# Changes to a nanobody against a HEAT repeat protein

The target was a HEAT repeat domain-containing protein from Cyanobacteriota.

Target sequence, possibly a single domain of the protein: MSFLHLDEYLNKEFSPDNWSDSAVIYALELVQKLTPADWDELKSCWRERPQEWQYRCAEIISDGDSQQAIPLLLEMLETPDDELTLTAADSLRSIEAAKQNLYLNPDVLKRLQVLSQSSSIAQIIVNELLKKLPVRL

Starting nanobody, numbered sequentially along its chain: EVQLVESGGGLVQAGGSLRLSCAASGFTVSTYGMGWYRQAPGKQRVVVASIFPRGNTLYPDSVKGRFTISRDNAKNTVYLQMNSLKPEDTAVYYCAKLGPMPGSAPDHWGQGTQVTVSS

Computed backbone of the complex, before any changes:
Amino acid sequence: MSFLHLDEYLNKEFSPDNWSDSAVIYALELVQKLTPADWDELKSCWRERPQEWQYRCAEIISDGDSQQAIPLLLEMLETPDDELTLTAADSLRSIEAAKQNLYLNPDVLKRLQVLSQSSSIAQIIVNELLKKLPVRL
Amino acid sequence: EVQLVESGGGLVQAGGSLRLSCAASGFTVSTYGMGWYRQAPGKQRVVVASIFPRGNTLYPDSVKGRFTISRDNAKNTVYLQMNSLKPEDTAVYYCAKLGPMPGSAPDHWGQGTQVTVSS
């Protein structure tokens, strides 16, 4: 039932202060307990969740099982929501295991390069993520 | 009311060091992204360091290894330690409050503090 607890928890109304100060800690604990079936439910439902739920999800799953989190974060990169894309990119660059076999399709790469021009923080996030990509040729 | 007050700027010789401070009020620095930005005359304001609630930091390559952002939650203060300063680091340095997510735009700025690095 770890998925249900996480899903309900991410839907709660938190102020930014409350989320960052304390509430995120419990969410991280819930992420650590997700089973493969729980991850499958996350992957099936996240697009239908509110934007704040999606941002919280993208932030915290980087602390979970990397084999499960990486594919989900890659899906989040494909969204038209620039803030979700940047949050997912920041989470991907923080996962140590992601430096191997991390492939981005050309359309995502192009969008990330455009997005990197939107702010100096976005530029750093995108550049750090692109350093993790395997060099081919 | 959110307020950010920078201090610690000044004139320093190339190779020197400075430590900037940003005293915050009206919010808790540990619960948001905080950043140091700089703006040279005629240029855009750009980030040189940021720190987010979980302690992760970001630096552009131009200052990585020389600049360190930190915070003291008990004092509600953010710092920028600047080492090995170069004339190209000359700018007005601003403290900024960001949202908790790294994609969030700055929503409050301090007044800025001048840093001048002489050759």

Binding was never measured, and every structure and outcome described here was computed.

Round 1. Changing P to L at position 100, in CDR3, improved predicted binding. Proline had only grazed target P16 and S20, whereas leucine rested against P16. Nearby, binder M101 traded target E59 for E83 and T87, and the backbone of binder G103 gained a hydrogen bond to E83. Better nonpolar packing, a less constrained loop or both may have contributed. This design became the parent sequence.

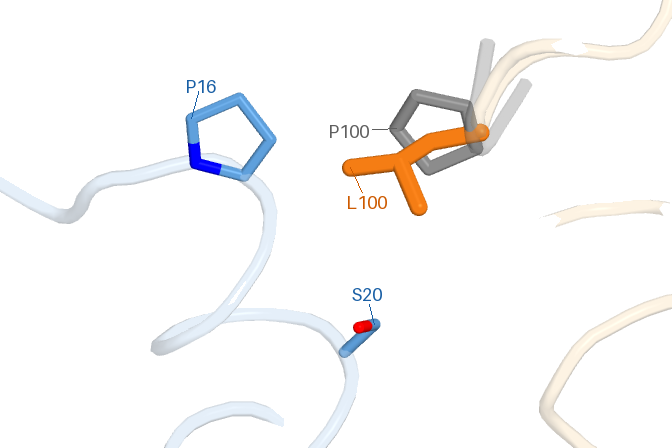
P to L at position 100, with the old side chain in gray, the new one in orange and target P16 and S20 in blue. Only one of the repeated predictions is pictured each time, with dashes for its possible hydrogen bonds; the text follows the consensus of the predictions, so the two can differ.

Round 2. With L to F at position 58, in CDR2, the modelled interface deteriorated sharply. Leucine had lain against target R93, I124 and I125; phenylalanine kept both isoleucines but exchanged R93 for I121. The nanobody shifted on the target, and binder V47 lost its backbone hydrogen bond to target S120, suggesting that the ring did not fit the original arrangement. Leucine stayed.

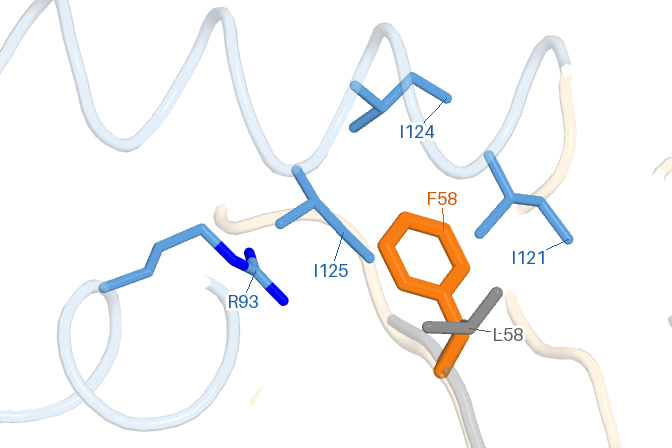
L to F at position 58, with the old binder overlaid on the new pose, near target R93, I121, I124 and I125.

Round 3. Predicted binding was essentially unchanged by P to I at position 102, in CDR3. Proline had touched target I125. Isoleucine also reached E83, L86 and D90, and its backbone formed a hydrogen bond to E83. However, binder M101 lost contact with target Y55 and T87, which may have offset those gains. The change was not kept.

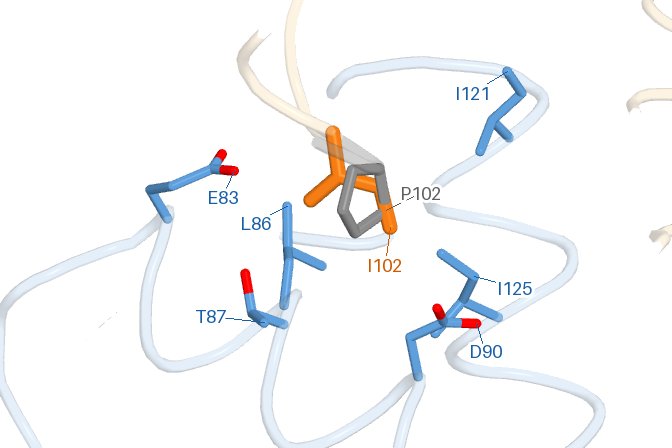
P to I at position 102, among target E83, L86, T87, D90, I121 and I125.

Round 4. The change of P to L at position 102 was predicted to strengthen binding. Leucine kept proline's contact with target I125 and added L86, D90 and a backbone hydrogen bond to E83. Unlike proline, it has a backbone NH to donate. Isoleucine had made that bond too, but here binder M101 lost only target T87 and kept Y55, so leucine's shape may have suited the loop better. L102 joined the parent sequence.

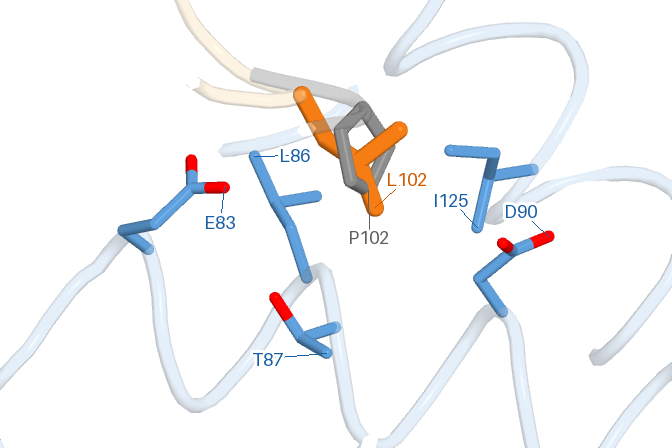
P to L at position 102, with target E83, L86, T87, D90 and I125.

Round 5. For F to T at position 52, in CDR2, the predicted effect was strongly negative. Phenylalanine had only brushed target I121, and threonine hardly reached D90, so direct contacts did not explain the drop. Elsewhere, binder V47 lost its links to target S120 and I121, and binder P53 left target S20. The ring may have supported the surrounding structure, and it was retained.

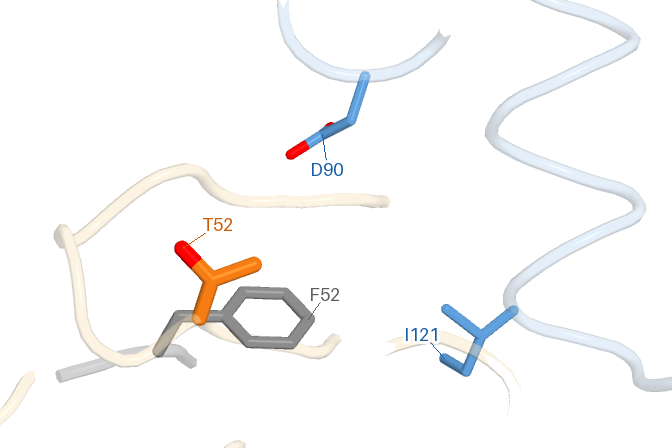
F to T at position 52, near target D90 and I121.

Round 6. Changing T to R at position 31, in CDR1, reduced predicted binding. Threonine had sat against target D17; arginine instead formed a salt bridge with D21 and a backbone hydrogen bond to S20. In CDR3, M101 and L102 lost target Y55 and D90, respectively. Pairing opposite charges apparently did not make up for accommodating so long a side chain, and the change was dropped.

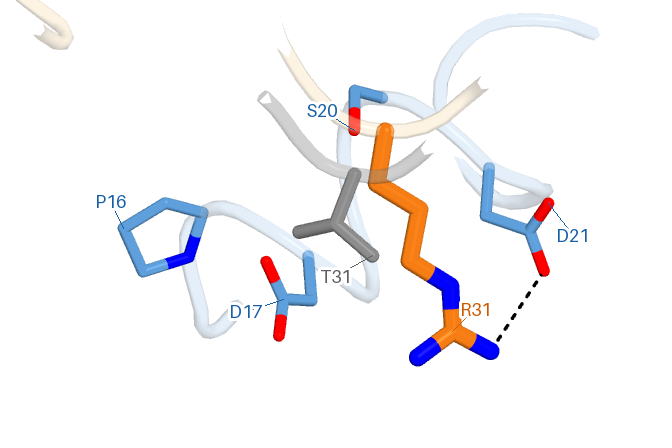
T to R at position 31, beside target P16, D17, S20 and D21.

Round 7. The change of L to W at position 58 was predicted to be harmful. Tryptophan kept leucine's contact with target I124 and hydrogen-bonded to E128, but gave up R93. Binder V47 also lost its hold on target S120 and I121. As with phenylalanine, an aromatic side chain seemed to disturb the neighboring framework contacts. The parent sequence kept L58.

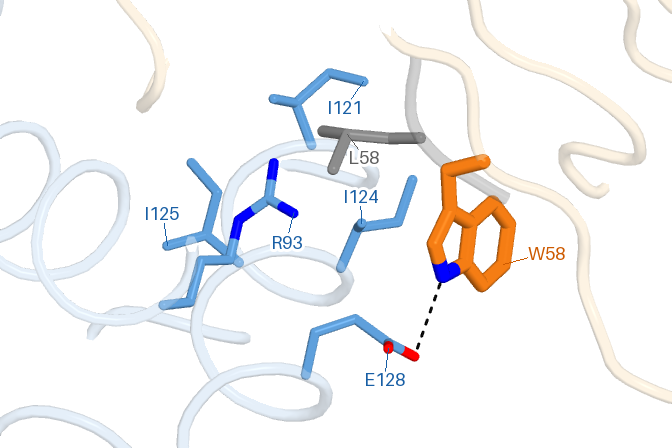
L to W at position 58, with target R93, I121, I124, I125 and E128.

Round 8. Predicted binding was greatly reduced by L to Y at position 58. Tyrosine lay against target I124 and E128 in place of R93 and I124, while binder V47 and P60 both lost contacts. All three aromatic residues had thus sacrificed target R93 and the bond from V47 to target S120. Shape probably mattered more than bulk alone, since tryptophan, the largest, did the least damage. Leucine remained.

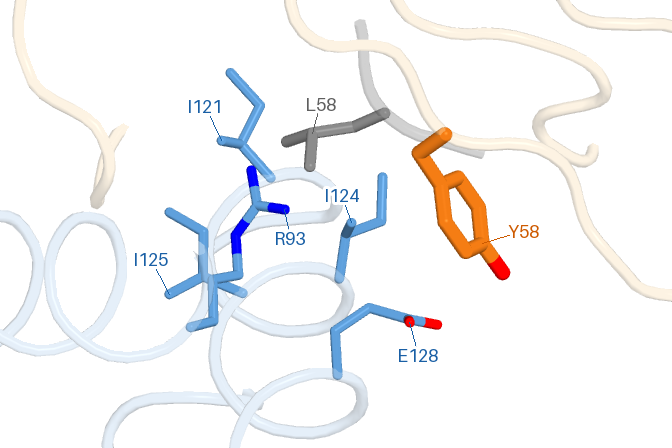
L to Y at position 58, with target R93, I121, I124, I125 and E128.

Round 9. Changing L to H at position 102 was predicted to weaken binding. Histidine preserved leucine's packing against target L86 and I125 and added hydrogen bonds to E83, D90 and S119, but binder G103 lost its backbone bond to E83. A polar group must shed water to enter an interface, and the new bonds may not have repaid that cost. L102 was kept.

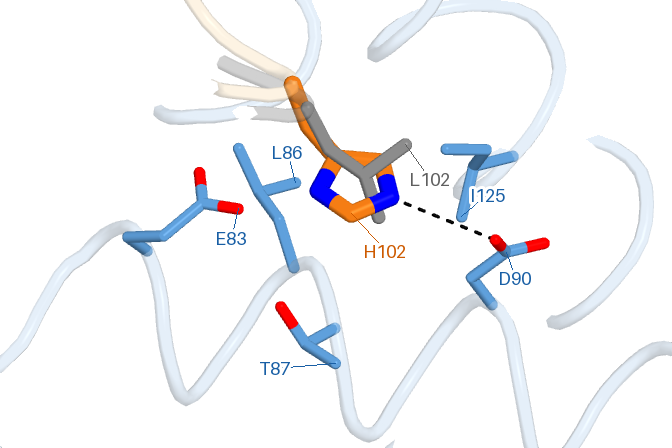
L to H at position 102, among target E83, L86, T87, D90 and I125.

Round 10. The modelled interface improved with T to H at position 31. In the parent sequence, threonine had simply touched target D17. Histidine hydrogen-bonded to it, extended the packing to S20 and D21, and made a backbone hydrogen bond to S20. Its compact polar ring seemed to suit this acidic patch, with none of the CDR3 losses seen for arginine. H31 was carried forward.

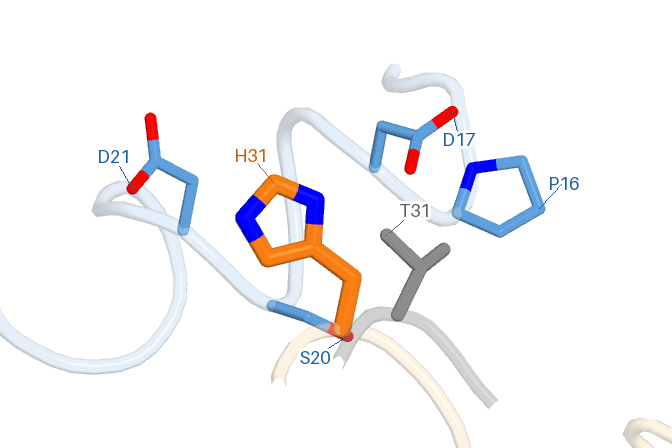
T to H at position 31, beside target P16, D17, S20 and D21.

Round 11. The change of H to S at position 31 was predicted to be harmless, though it brought no clear gain. Serine gave up histidine's packing and its bond to target D17, but kept the backbone bond to S20 and hydrogen-bonded to D21. A short polar side chain engaging the other aspartate could apparently serve about as well. The parent sequence retained histidine.

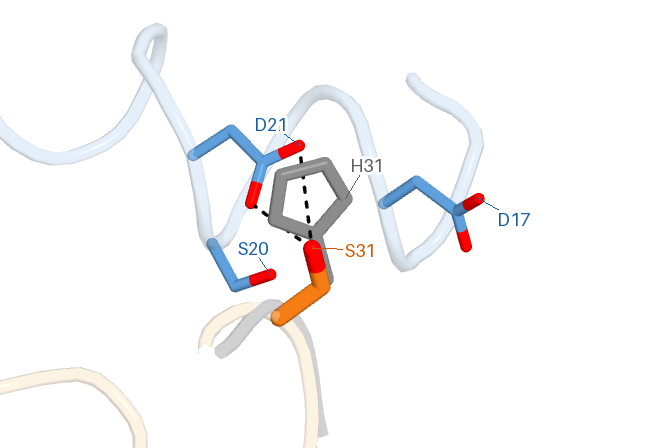
H to S at position 31, with target D17, S20 and D21.

Round 12. A negative predicted effect followed from H to I at position 31. Isoleucine touched only target D17, and histidine's hydrogen bonds to D17 and S20 disappeared. A hydrocarbon side chain cannot donate a hydrogen bond to a carboxylate, which probably made it a poor partner for this patch. The change was discarded.

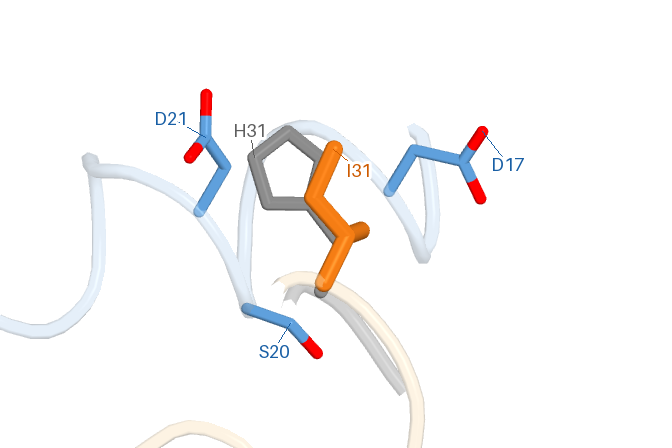
H to I at position 31, near target D17, S20 and D21.

Round 13. Changing G to S at position 103, in CDR3, was predicted to be helpful. Glycine had reached target E83 through its backbone alone. Serine preserved that hydrogen bond and also engaged E83 with its hydroxyl, the likely source of the benefit, since contacts elsewhere were undisturbed. S103 entered the parent sequence.

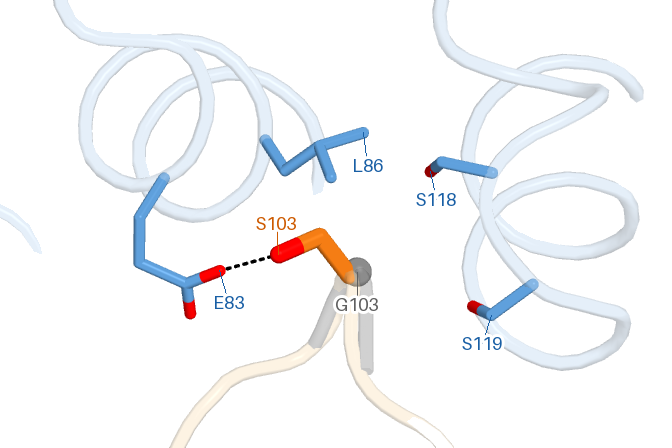
G to S at position 103, with target E83, L86, S118 and S119.

Round 14. With H to Q at position 31, predicted binding was reduced. Glutamine kept the backbone bond to target S20 and hydrogen-bonded to D21 instead of D17, while binder Y32 lost target P16. Serine had made the same bonds without penalty, so glutamine's length and flexibility were the more plausible problem. Histidine stayed.

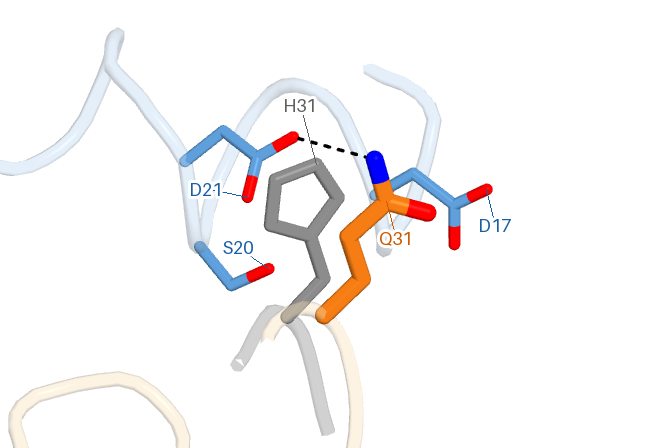
H to Q at position 31, beside target D17, S20 and D21.

Round 15. The modelled interface deteriorated on changing H to K at position 31. Lysine kept the backbone bond to target S20 and formed a salt bridge with D21, but let go of D17. Binder Y32 and F52 also parted from target P16 and I121, respectively. As with arginine, a long, positively charged side chain appeared to cost more than its salt bridge returned, and the change was not adopted.

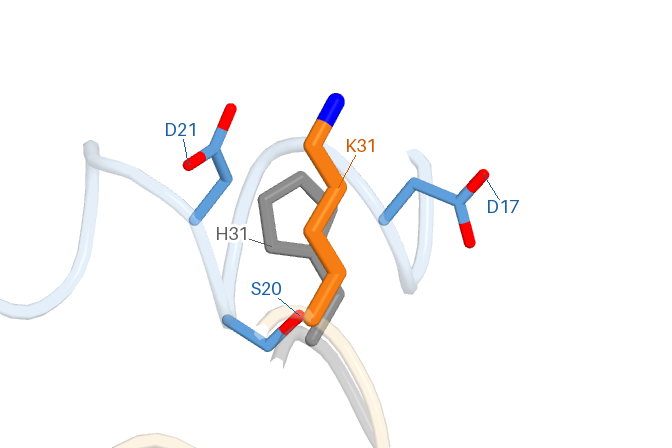
H to K at position 31, with target D17, S20 and D21.

The best design was the parent sequence from round 13, combining T to H at position 31, P to L at position 100, P to L at position 102 and G to S at position 103. Its predicted binding was greatly improved over the start, and its interface was modelled with confidence.

Final sequence: EVQLVESGGGLVQAGGSLRLSCAASGFTVSHYGMGWYRQAPGKQRVVVASIFPRGNTLYPDSVKGRFTISRDNAKNTVYLQMNSLKPEDTAVYYCAKLGLMLSSAPDHWGQGTQVTVSS

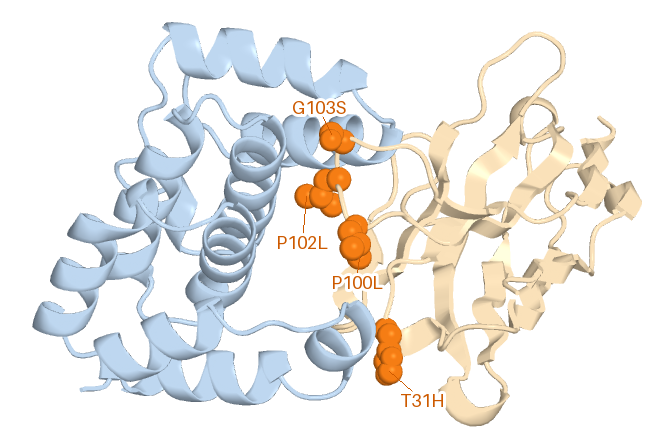
The whole final complex, with the target in pale blue, the binder in pale orange and side chains that differ from the start as orange spheres.

For this target, the predictions favored a CDR3 that combined nonpolar packing with hydrogen bonds to target E83. That meant leucine at binder position 100 against target P16, leucine at 102 against target L86 and I125 with its backbone bonded to E83, and serine at 103 also bonded to E83. At binder position 31 they favored a compact polar residue, histidine or serine, bonded to target D17 or D21. In CDR2 they favored keeping aromatic F52 beside target I121 and aliphatic L58 against target R93, I124 and I125.

Other modelled contacts came from positions that were never varied. Binder V47 and P60 lay along the target helix carrying S120 and I124, and binder R54, D61 and K64 formed salt bridges with target D63, K131 and E128, respectively.

The predictions argued against aromatic residues at binder position 58, threonine at 52, histidine at 102, and long, flexible or purely nonpolar side chains at 31. A new hydrogen bond or salt bridge often failed to help when established contacts were lost along the way.